Designing a minibinder for a Bradyrhizobium AAA ATPase protein

The target is an AAA ATPase domain-containing protein from Bradyrhizobium, possibly just one domain of it.

Target sequence: MRIRAVRVQNFRGFEDETVSFGSCTCLVGPNGAGKSTILSALNVFFQEASSATDVATLTAEDFHGGNTDIPVQITVTFGQLSEAAKGALTHYVRHGELVITSVAVFDPQTAKAPVIQWGERLVFKQFAPFFEDDKNKATVEPLRARFFEITKGLSDFPDIGKKPTKAAMVDALRSYEEARPEICETQRSSDHFYGVGKSWTGW

The starting binder has 80 residues and two helices: DDDDDDDDDDDERRSRRALAALLRYMREEFKEQIQKLARNFEGDDDDDGDGDDAFEEFNERLDEIAQRALALLQELMAQQ

The site spans target helices (including Lys35 to Phe46 and Ala84 to Leu89), strands (Arg2, Ile3, Phe21, Ile100) and loops (Glu48, His91, Asp191 to Trp203). All structures and binding effects here come from computation, not experiment. Each trial makes replacements in the incumbent, the best binder so far, and is compared with it.

1. Q: What does L22A/F41A, in the first helix, do? A: It is predicted to weaken binding, so the starting design stays. Binder Phe41 lies against target Lys35 and Leu39, while binder Leu22 only grazes target Met1 and Leu89. The variant has no reliable pose, but shrinking two hydrophobic side chains plausibly removes useful packing.

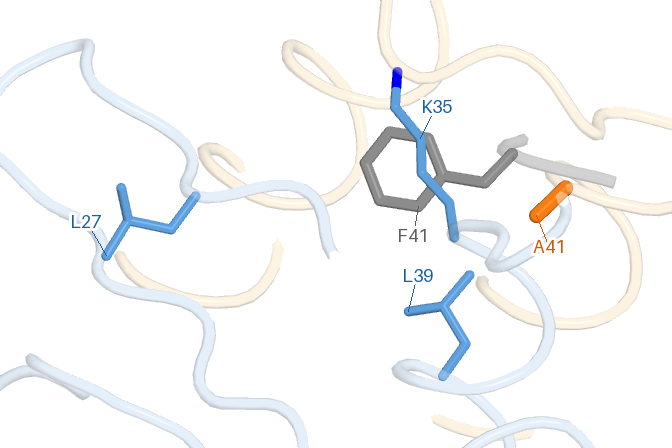
F41A near target Leu27, Lys35 and Leu39, with the old side chain gray, the new one orange and target residues blue. The close-ups each come from a single predicted structure, whose polar contacts are dashed; the text counts only contacts that most of the models share.

2. Q: How does L23Y/E42L, in the first helix, fare? A: It comes out behind in the prediction and is dropped. Binder Leu23 nestles against target Ile100 and Phe193, whereas binder Glu42 has no lasting contact. Tyrosine may be too bulky for that hydrophobic patch, though the variant's placement is uncertain.

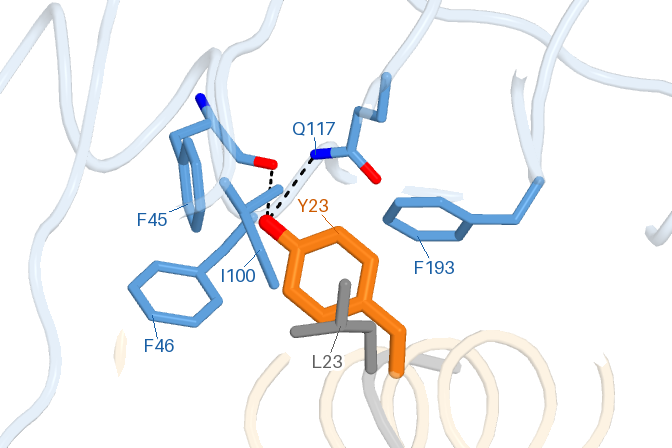
L23Y with target Phe45, Phe46, Ile100, Gln117 and Phe193.

3. Q: What follows from A21Q/L23E, in the first helix? A: Predicted affinity decreases, and the incumbent stands. Binder Ala21 originally touches target Trp203. Again no dependable pose emerges, but putting glutamate's charge against target Ile100 and Phe193 would probably be costly.

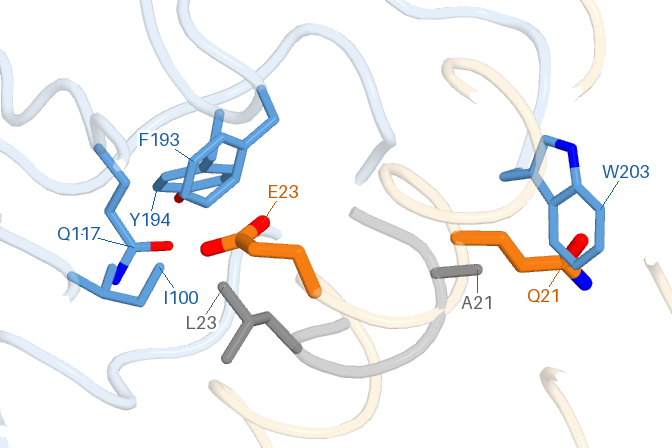
A21Q/L23E laid onto the earlier pose, with target Ile100, Gln117, Phe193, Tyr194 and Trp203.

4. Q: What does R16H/F41W, at opposite ends of the first helix, do? A: It is predicted to strengthen binding and becomes the incumbent. Binder His16 gives up arginine's salt bridge to target Asp191 but still touches it and Tyr92, adding contact with Phe193 and a hydrogen bond to the His192 backbone. Binder Trp41 retains target Lys35 and Leu39 and reaches Phe21 and Ile38. Its larger ring seems to cover more hydrophobic surface, though either replacement could be responsible.

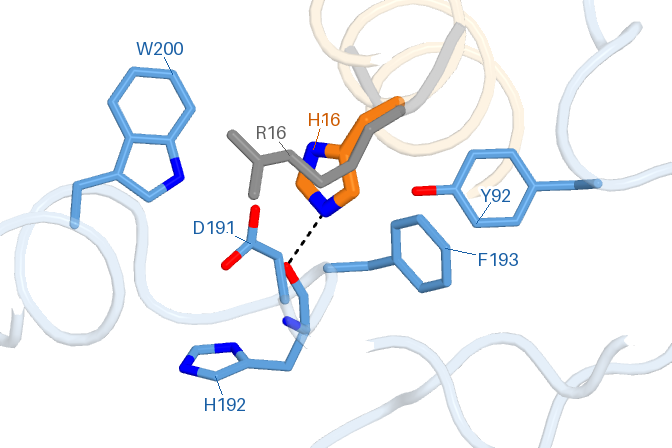
R16H with target Tyr92, Asp191, His192, Phe193 and Trp200.

5. Q: How does D5T/L37Y, in the opening loop and first helix, compare? A: The predicted effect is negative, and neither replacement is kept. Binder position 5 has little contact either way. Binder Tyr37 loses leucine's packing on target Leu39, and binder Ala38 and Trp41 each lose a contact too. This local loosening may outweigh gains along the second helix.

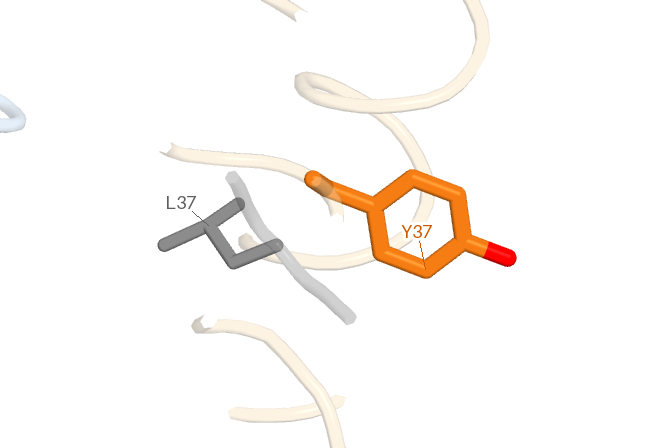
L37Y, with the old binder laid onto the new pose and no target residue close enough to draw.

6. Q: What about R27H/Q74Y, one in each helix? A: Predicted affinity is essentially unchanged, so the incumbent stays. Binder His27 keeps target Phe46 but trades arginine's hydrogen bond to Gln117 for bonds to the Phe45 and Glu48 backbones. Binder Tyr74 bonds to the backbones of target Ala84 and Ala88, where glutamine only brushes Ala84. Gains and losses may cancel.

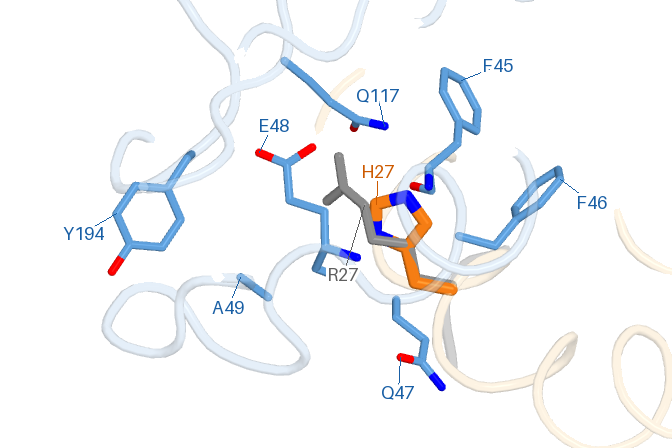
R27H with target Phe45, Phe46, Gln47, Glu48, Gln117 and Tyr194.

7. Q: How does D11R/L62W, one in each helix, fare? A: It comes out far behind in the prediction and is discarded. Binder Arg11 exchanges contact with target His91 for a salt bridge to Asp171. Binder Trp62 keeps leucine's partners, target Arg2, Ile3 and Phe78, and adds Met1 and Phe46, while binder Met26 loses Phe46. The big ring may crowd a space that leucine already fills.

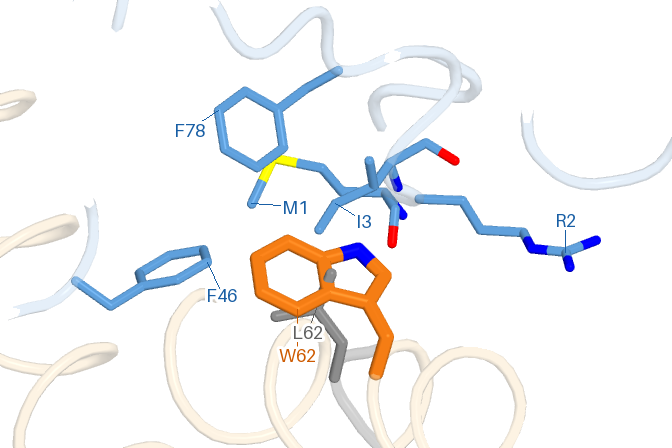
L62W with target Met1, Arg2, Ile3, Phe46 and Phe78.

8. Q: What follows from A21G/E28K, in the first helix? A: The pair is computed to be favorable and is carried forward. In the incumbent, neither position has a steady contact. Binder Lys28 now rests against target Glu48, and binder Gly21 skims target Gly202 and Trp203. Binder Leu73 and Leu76 also gain contact with Trp203. Reversing a negative charge near Glu48 plausibly helps, although glycine may contribute.

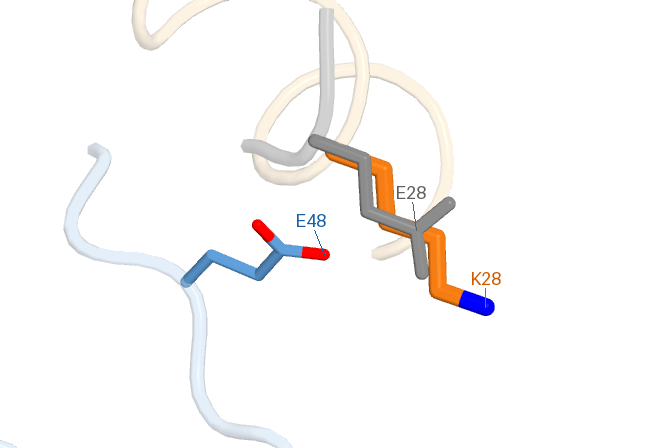
E28K with target Glu48.

9. Q: What does D5Q/E60Q, in the opening loop and second helix, do? A: The prediction is about level, and the incumbent remains. Binder position 5 stays clear of the target, and position 60 only grazes target Arg2 before and after. These acidic groups seem to matter little.

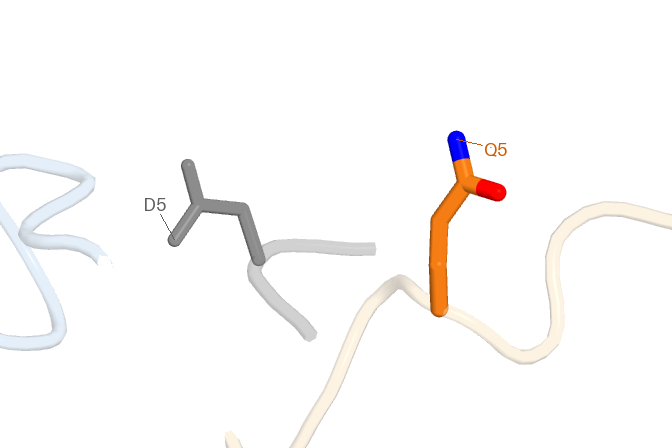
D5Q, with the old binder laid onto the new pose and no target residue near enough to show.

10. Q: How does G51L/L70F, in the second helix, compare? A: It is computed to be unfavorable and is set aside. Binder Leu51 presses on target Lys35, which glycine hardly reaches. Binder Phe70 extends leucine's contact with target Ala85 to Ala88 and Leu89. Binder Met26 loses target Met1, but the mostly added contacts do not explain the result.

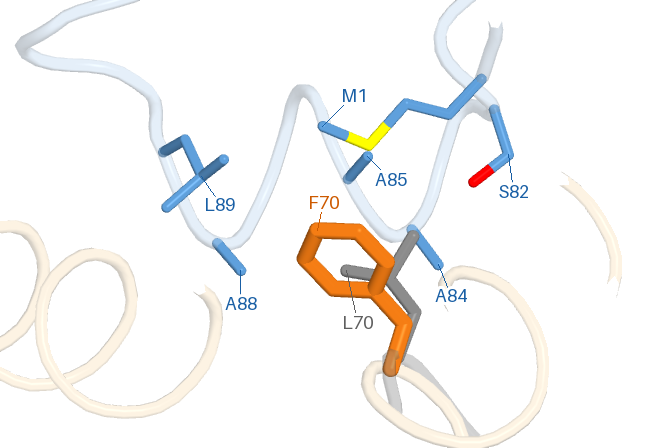
L70F with target Met1, Ser82, Ala84, Ala85, Ala88 and Leu89.

11. Q: What about R24Q/R27K, in the first helix? A: Predicted binding holds about steady, so nothing is adopted. Binder position 24 is marginal either way. Binder Lys27 loses target Tyr194 but preserves arginine's contacts with Phe46, Gln47 and Glu48 and its hydrogen bond to Gln117. Another long, positive side chain apparently serves similarly.

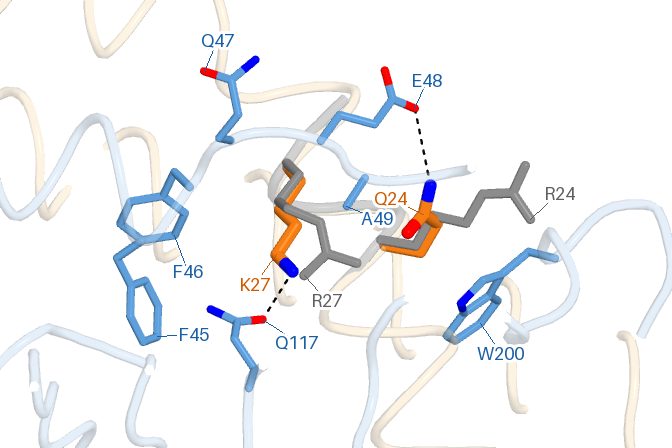
R24Q/R27K with target Phe46, Gln47, Glu48, Gln117 and Trp200.

12. Q: What follows from A18D/L23I, in the first helix? A: Predicted affinity decreases sharply, and the incumbent stands. The variant cannot be placed with confidence. Aspartate would put charge where binder Ala18 skims target Ala88, Leu89 and Trp203, and isoleucine's branching may fit target Ile100 and Phe193 less well than leucine. Either could be at fault.

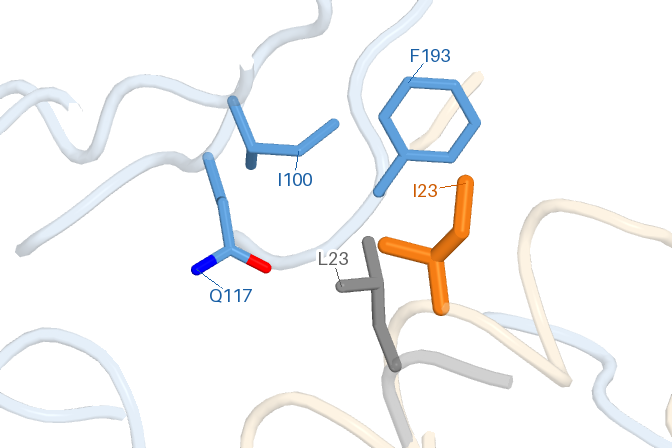
L23I laid onto the earlier pose, with target Ile100, Gln117 and Phe193.

13. Q: How does L37I/A69Q, one in each helix, fare? A: The predicted effect is strongly negative, and both are dropped. Binder Ile37 still touches target Leu39, but binder Ala38 no longer does. Binder Gln69 loses alanine's faint contact with target Trp203, from which binder Leu76 also separates. These modest shifts do not readily explain so large a fall.

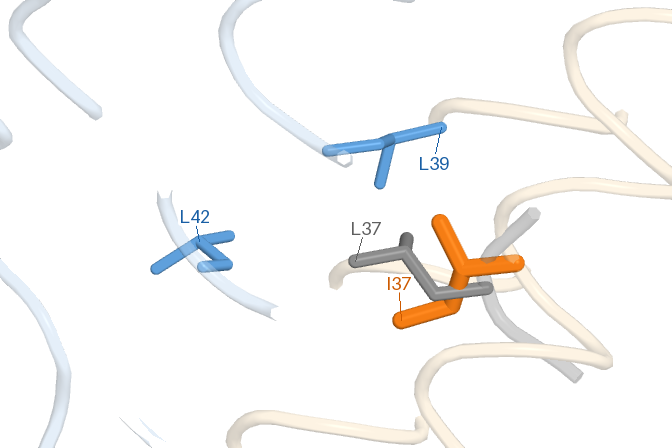
L37I with target Leu39 and Leu42.

14. Q: What does E56K/N59D, in the second helix, do? A: It is predicted to weaken binding and is not kept. Binder Lys56 loses glutamate's salt bridge to target Arg2. Binder Asp59 forms its own bridge to Arg2 but forfeits asparagine's packing and backbone hydrogen bond with target Ile3. Relocating the bridge apparently does not repay that loss.

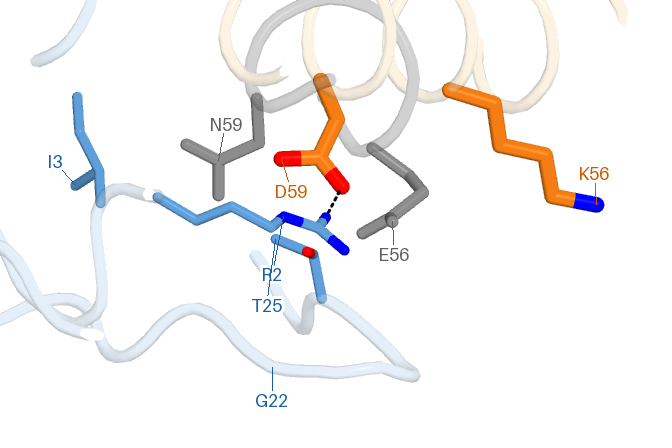
E56K/N59D with target Arg2, Ile3, Gly22 and Thr25.

15. Q: How does F30M/Q67N, one in each helix, compare? A: It comes out ahead in the prediction and becomes the incumbent. Binder Met30 lies on target Phe46 as phenylalanine does, and binder Asn67 newly brushes target Ser82. Binder Arg27 gains a salt bridge to target Glu48 and a hydrogen bond to the Phe193 backbone. Flexible methionine may let this region settle, though its effect is not isolated.

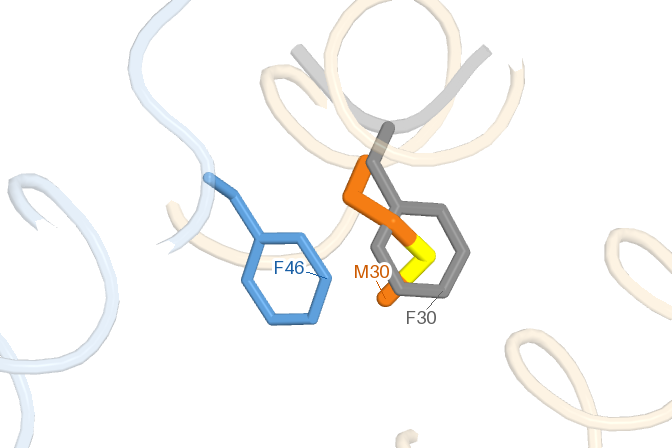
F30M with target Phe46.

16. Q: What about E56N/A66E, in the second helix? A: Predicted affinity decreases, so the incumbent stays. Binder Glu66 keeps alanine's contact with target Met1 and adds hydrogen bonds to Met1 and Ser82. However, binder Asn56 cannot keep the salt bridge to target Arg2, and binder Arg27 loses its bridge to target Glu48. Those losses may outweigh the new bonds.

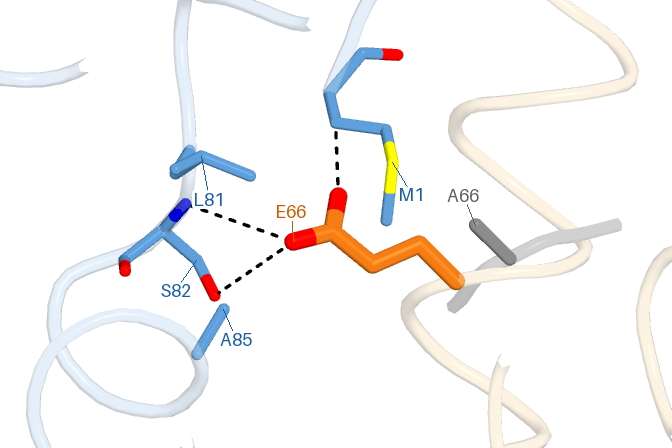
A66E with target Met1, Leu81, Ser82 and Ala85.

The best design overall is that of trial 15, carrying R16H/A21G/E28K/F30M/F41W/Q67N. It comes out far ahead of the start in the prediction, with a confidently modelled interface.

Final sequence: DDDDDDDDDDDERRSHRALAGLLRYMRKEMKEQIQKLARNWEGDDDDDGDGDDAFEEFNERLDEIANRALALLQELMAQQ

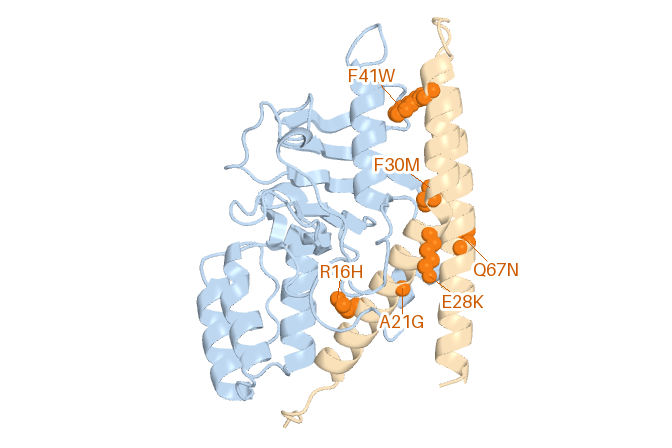
The final complex, with the target pale blue, the binder pale orange and side chains that differ from the start as orange spheres.

The predictions favor a well-fitted hydrophobic face, although paired replacements leave individual contributions uncertain. Binder Leu19 and Leu23 cover target Ile100 and Phe193, Met26 and Met30 cover target Phe46, and Leu62 meets target Ile3 and Phe78. Near target Leu39, the favored binder residues are leucine at 37 and a large aromatic at 41.

Around that face, the predictions favor binder His16 by target His192, positive side chains at 27 and 28 by target Glu48, Glu56 opposite target Arg2, and Asn59 at the target Ile3 backbone. They argue against replacing binder Leu23 or Leu37, even with isoleucine, adding charge at 18, enlarging 62 or 70, or removing the acid at 56. Extra contacts alone do not ensure higher predicted affinity.